Edits to an antibody Fv against dextranase

The target was dextranase from Bacillales, possibly a single domain of it: MFSKQISVKFEAWVRMKNTTPTTARAEIQNYGGSAIYANISNNGVWKYISVSDIMVTNGQIDVGFYVDSPGGTTLHIDDARVTKQ

The starting Fv, numbered sequentially along each chain, was: VH: QVQLQESGPGLVAPSQSLSITCTVSGFSLTVYRVNWVRQPPGKGLEWLGMISPFGDPYYNSALKSRLSISKDNSKSQVFLKMNSLHTDDTARYYCARQTPDAMDYWGQGTTLTVSS VL: DIVLTQSPASLSASVGETVTITCRASGNIDEYLAWYQQKQGKSPQLLVYYTNILADGVPSRFSGSGSGTQYSLKINSLQPDDFGSYYCQHLYEPPFTFGGGTKLEIK

All structures and binding outcomes here were predicted by computer, and none was measured.

The first mutant combined VH V31D and VH P100K. VH V31, in CDR-H1, lay against target W13 and Y48 and made a backbone hydrogen bond to W13, while VH P100, in CDR-H3, rested on target W13 and W46. After these edits, the binder was predicted to hold the target far more loosely than the parent sequence did. It could not be placed on the target with confidence. Both edits put a charge where a nonpolar side chain had met aromatic rings, a plausible cause, though this mutant could not separate their effects.

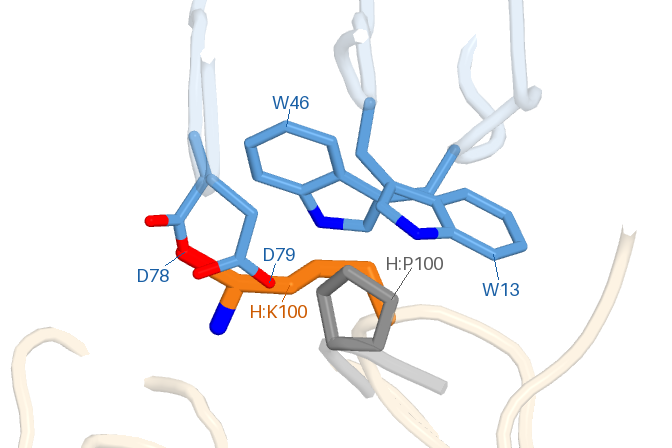
VH P100K beside target W13, W46, D78 and D79, with the old side chain in gray, the new one in orange and target residues in blue. Here and below, any dashes link polar atoms that lie close in one sampled model; the text follows the consensus of the predictions, so the two can differ.

VL Y50Q replaced a CDR-L2 tyrosine that leaned on target R15 and hydrogen-bonded to it. The bottom line was improved predicted binding, and this mutant became the parent sequence. VL Q50 still lay against target R15, but without the hydrogen bond. A slimmer, more flexible side chain may have fitted better there, although the contacts alone did not explain the gain.

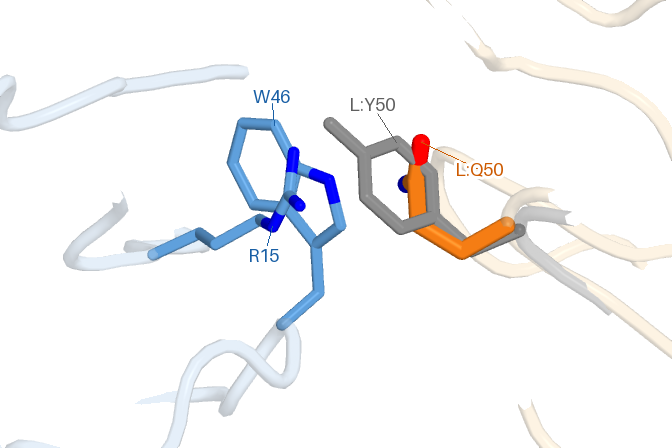
VL Y50Q with target R15 and W46.

The next mutant paired VH F54R with VL Q50N. The ring of VH F54, in CDR-H2, covered target D79 and R81, and VL Q50 touched target R15. The computed result read as a probable large loss in affinity. No reliable binding arrangement emerged. The new arginine may have been repelled by target R81, or the shorter asparagine may have fallen short of target R15.

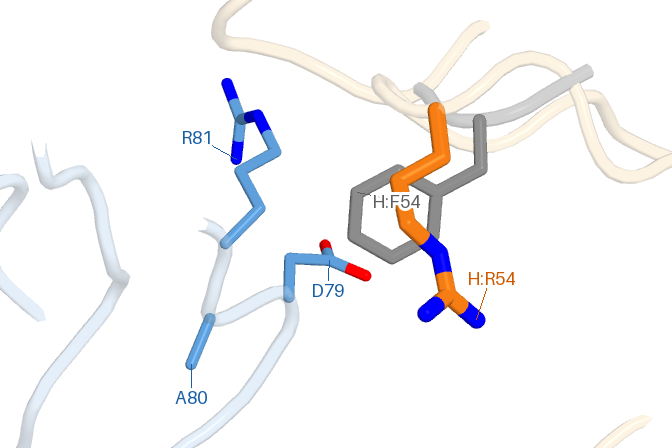
VH F54R with target D79, A80 and R81.

VH R33G was tried with VL I53L. VH R33, in CDR-H1, formed salt bridges with target D78 and D79, whereas VL I53, in CDR-L2, only grazed target G44 and V45. With these edits, the modelled grip on the target was much looser than that of the parent sequence. The Fv had no well-defined position. Removing the positive charge opposite the aspartates seemed a likelier cause than a conservative swap at the rim, but neither edit was tested alone.

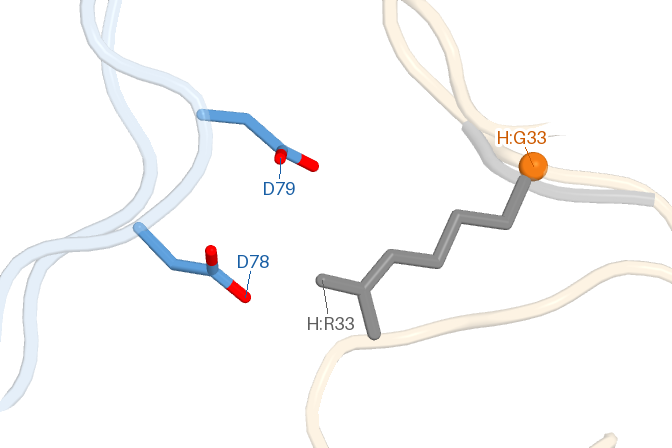
VH R33G, overlaid on the pose of the parent sequence, with target D78 and D79.

VH P100F put an aromatic ring in place of the proline that sat against target W13 and W46. The upshot was poorer predicted binding. VH F100 kept both tryptophans and reached target D78. VH T30 gained a hydrogen bond to target R81, and VH D101 picked up contact with target V45 and a hydrogen bond to the backbone of target W46. However, VH R33 lost its salt bridges to target D78 and D79, and VH P53 came off D79. The bulky ring probably disturbed the fit at this acidic patch, costing more than the added contacts returned.

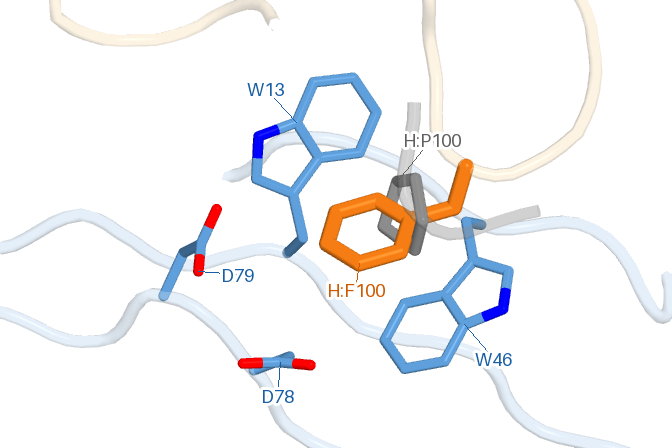
VH P100F with target W13, W46, D78 and D79.

Another mutant carried VH P100I and VL Y32A. The proline touched target W13 and W46, and VL Y32, in CDR-L1, rested on target W46 and hydrogen-bonded to it. The prediction pointed to a probable loss in affinity. VH I100 contacted target W13, W46 and D78, while VL A32 made no lasting contact. Elsewhere, VL Y49 settled against target V45 and VL Q50 gained a hydrogen bond to target R15. Taking the tyrosine ring away from target W46 was a plausible cost, though the isoleucine may have contributed.

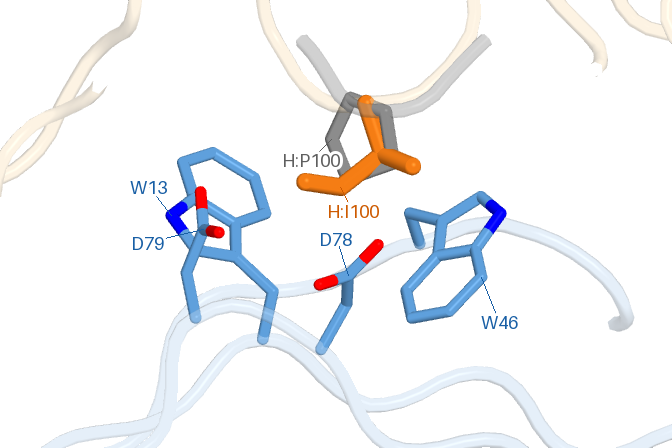
VH P100I with target W13, W46, D78 and D79.

VH T99N came together with VL Y32F. VH T99, in CDR-H3, lay against target W13, and VL Y32 met target W46 through packing and a hydrogen bond. After both edits, the binder was expected to hold on far more weakly than the parent sequence. There was no trustworthy complex from which to read contacts. Asparagine lacks threonine's methyl group and phenylalanine lacks tyrosine's hydroxyl, so the fit around either tryptophan could have suffered.

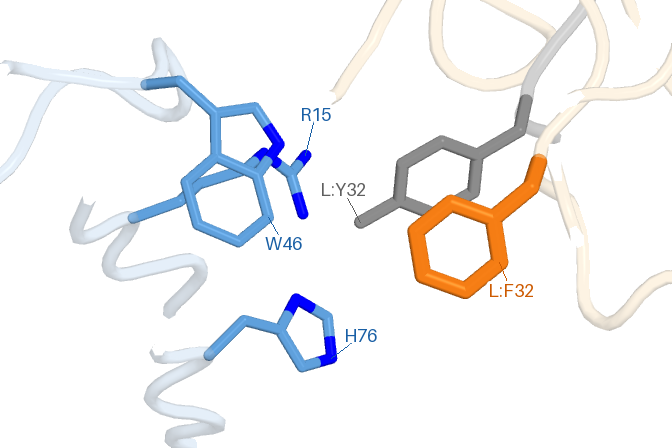
VL Y32F with target R15, W46 and H76.

VH V31D was then paired with VL Q50Y. The valine contacted target W13 and Y48, with its backbone hydrogen bond to W13, and the glutamine lay along target R15. The net result was much poorer predicted binding, with no convincing placement on the target. Because VL Q50Y restored the original tyrosine, this mutant was simply the starting Fv plus VH V31D. The starting Fv did have a defined interface, which implicated the aspartate. A carboxylate is costly to strip of water and was probably a poor partner for the aromatic surface that valine had covered.

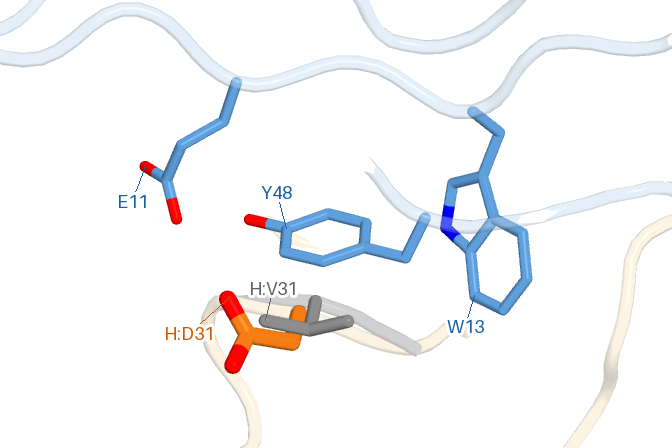
VH V31D, overlaid on the pose of the parent sequence, with target E11, W13 and Y48.

The following mutant combined VH Y32F and VH P100R. VH Y32, in CDR-H1, leaned on target W13, and VH P100 on target W13 and W46. The likely reading was a loss in computed affinity. VH F32 stayed on target W13, and VH R100 touched both tryptophans and formed a salt bridge with target D78. Hydrogen bonds appeared from VH D101 to the backbone of target W46 and from VL Y32 to target R15, and VL Y49 met target V45. In exchange, VH R33 lost its salt bridge to target D79, VL Y32 its packing against target W46, and VL Q50 its packing against target R15. The long arginine may have displaced useful contacts, although the missing hydroxyl at VH 32 could also have mattered.

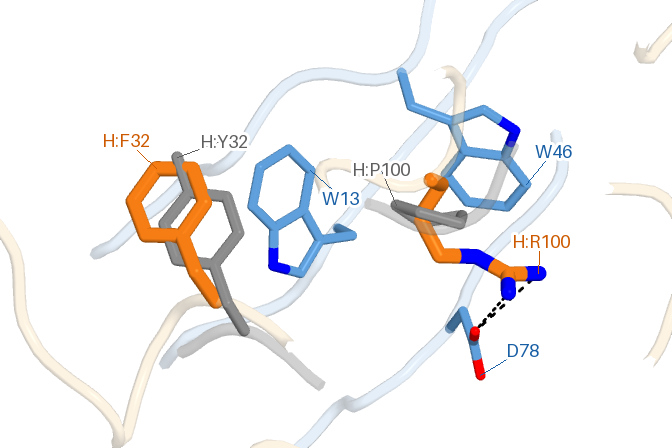
VH P100R and VH Y32F with target W13, W46 and D78.

VH Y32R, on its own, replaced the tyrosine that rested on target W13. After this edit, the binder's predicted hold was far looser than that of the parent sequence. No dependable bound structure was found. Arginine can stack on tryptophan, but this position appeared to prefer a neutral aromatic ring to a flexible, charged chain.

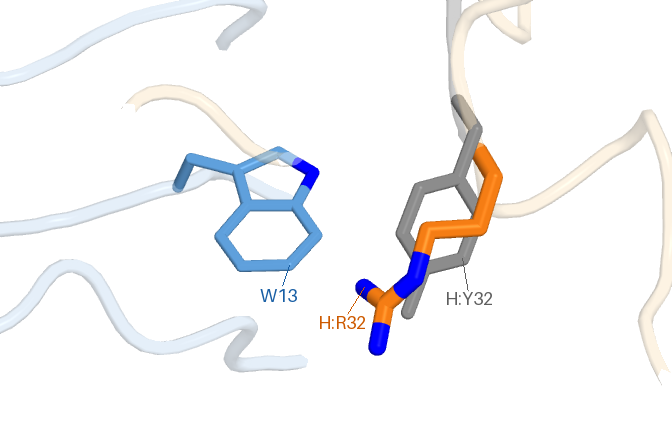
VH Y32R with target W13.

VL Y32R made the same substitution in the other chain, at the tyrosine that lay against target W46 and hydrogen-bonded to it. The bottom line was much poorer modelled binding. VL R32 only brushed target W46 and D78, while VH D101 gained a hydrogen bond to W46. That bond apparently could not make up for the close contact the tyrosine had provided.

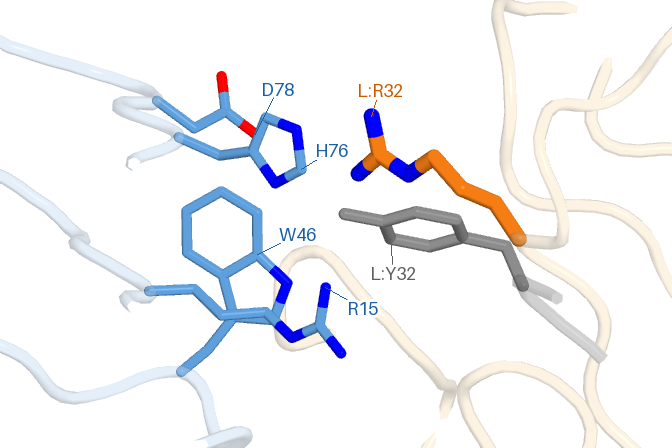
VL Y32R with target R15, W46, H76 and D78.

VH P53I was combined with VH A102K. VH P53, in CDR-H2, touched target D79, and VH A102, in CDR-H3, had no consistent contact with the target. The prediction read as a probable gain in affinity, and both edits passed into the parent sequence. VH I53 kept target D79 and also reached target R81, while VH K102 made no stable contact. The larger nonpolar side chain may have covered the stem of target R81 better, but an indirect effect of the lysine could not be excluded.

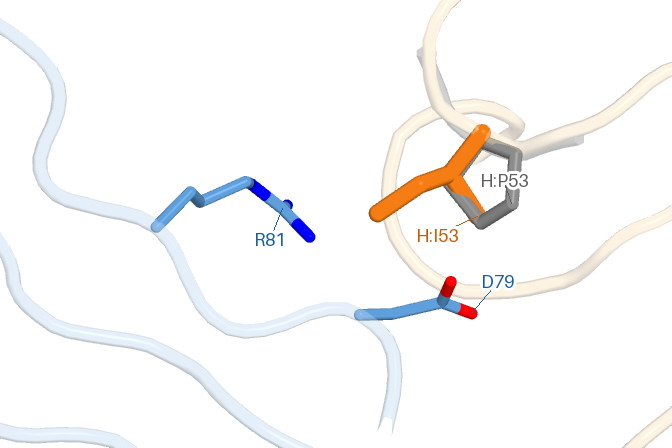
VH P53I with target D79 and R81.

The next mutant carried VL Y49A and VL F96Y. VL Y49, a framework residue, just skimmed target V45, and VL F96, in CDR-L3, had no regular target contact. After these edits, the binder was predicted to hold the target more tightly than the parent sequence did, and both were carried forward. Neither new residue engaged the target steadily. VL Q50 gained a hydrogen bond to target W46 as VL Y32 lost its own, and VH F54 came away from target D79. Trimming VL 49 may have let the neighbouring glutamine reposition, but the contacts did not clearly explain the gain or assign it to either edit.

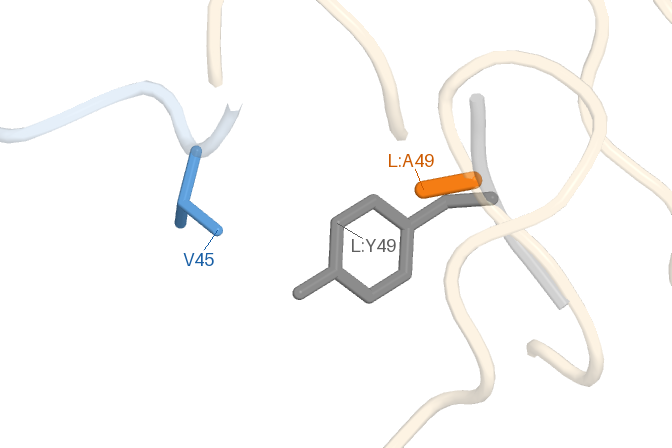
VL Y49A with target V45.

VL Y32L was tried with VL Q50D. VL Y32 rested on target W46, while VL Q50 lay along target R15 and hydrogen-bonded to W46. On balance, predicted binding was poorer. VL D50 formed a salt bridge with target R15, but the hydrogen bond to target W46 was gone and VL L32 made no lasting contact. The new charge pair probably did not compensate for loosening VL's hold on that tryptophan, though the aspartate was never tested alone.

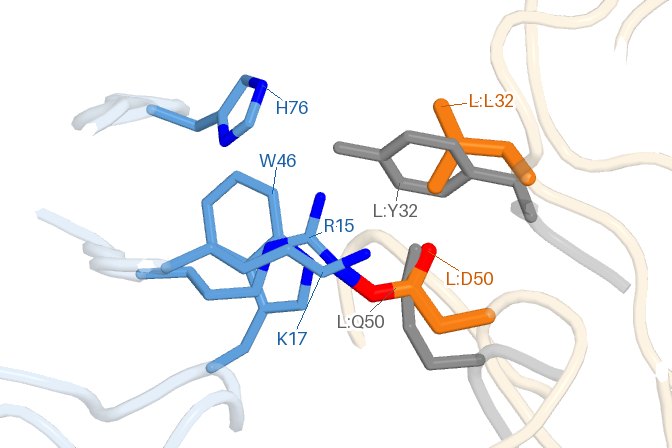
VL Q50D and VL Y32L with target R15, K17, W46 and H76.

VH Y32Q put a neutral amide in place of the ring that leaned on target W13. The computed result suggested a probable loss in affinity. VH Q32 still touched target W13, so the pattern of contacts did not account for the drop. Glutamine presumably offered the tryptophan less flat, nonpolar surface than tyrosine had.

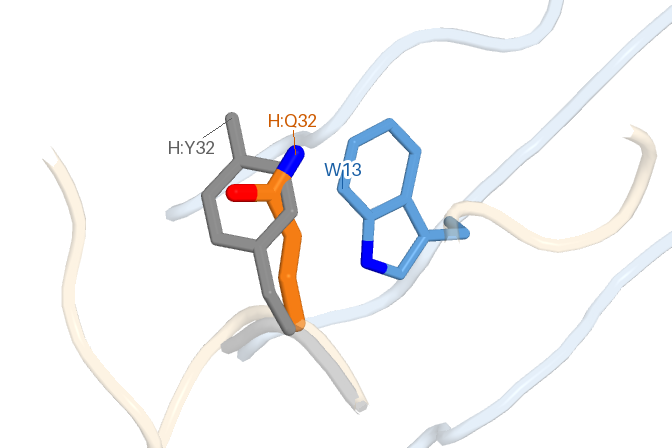
VH Y32Q with target W13.

The best design overall carried VH P53I and A102K together with VL Y49A, Y50Q and F96Y. It was predicted to bind far better than the starting Fv, and its interface was modelled with moderate confidence.

Its sequence was: VH: QVQLQESGPGLVAPSQSLSITCTVSGFSLTVYRVNWVRQPPGKGLEWLGMISIFGDPYYNSALKSRLSISKDNSKSQVFLKMNSLHTDDTARYYCARQTPDKMDYWGQGTTLTVSS VL: DIVLTQSPASLSASVGETVTITCRASGNIDEYLAWYQQKQGKSPQLLVAQTNILADGVPSRFSGSGSGTQYSLKINSLQPDDFGSYYCQHLYEPPYTFGGGTKLEIK

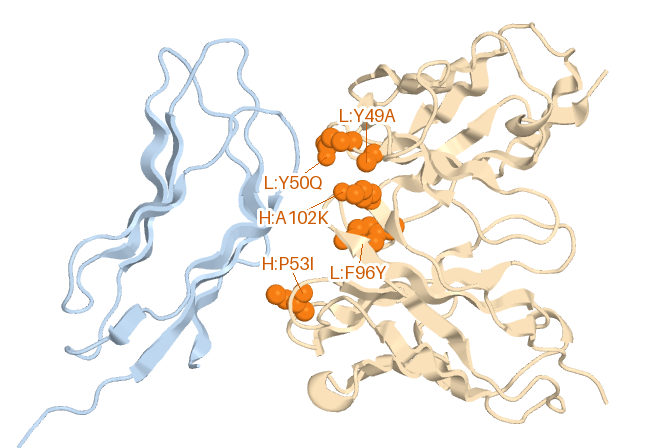
The whole final complex, with the target in pale blue, the binder in pale orange and the side chains that differ from the start as orange spheres.

Taken together, the predictions favored a binder that surrounded target W13 and W46 with mostly uncharged, closely fitting side chains. Around target W13, these were a small hydrophobic valine at VH 31, tyrosine at VH 32 and threonine at VH 99. A compact proline at VH 100 spanned both tryptophans. Target W46 was also met by VH D101, a tyrosine at VL 32 and a glutamine at VL 50 that lay along target R15. At target D78 and D79, the favored designs kept an arginine at VH 33. Beside it, hydrophobic VH I53 and F54 covered target R81, and VH T30 added a backbone hydrogen bond to that residue.

The predictions argued against aspartate at VH 31, arginine at position 32 of either chain, and glutamine at VH 32. Every mutant that replaced either of those tyrosines or enlarged VH P100 fared worse, though many carried a second edit. Extra hydrogen bonds and salt bridges were not favored when they came at the expense of aromatic packing on the target's tryptophans or the pairing of VH R33 with its aspartates.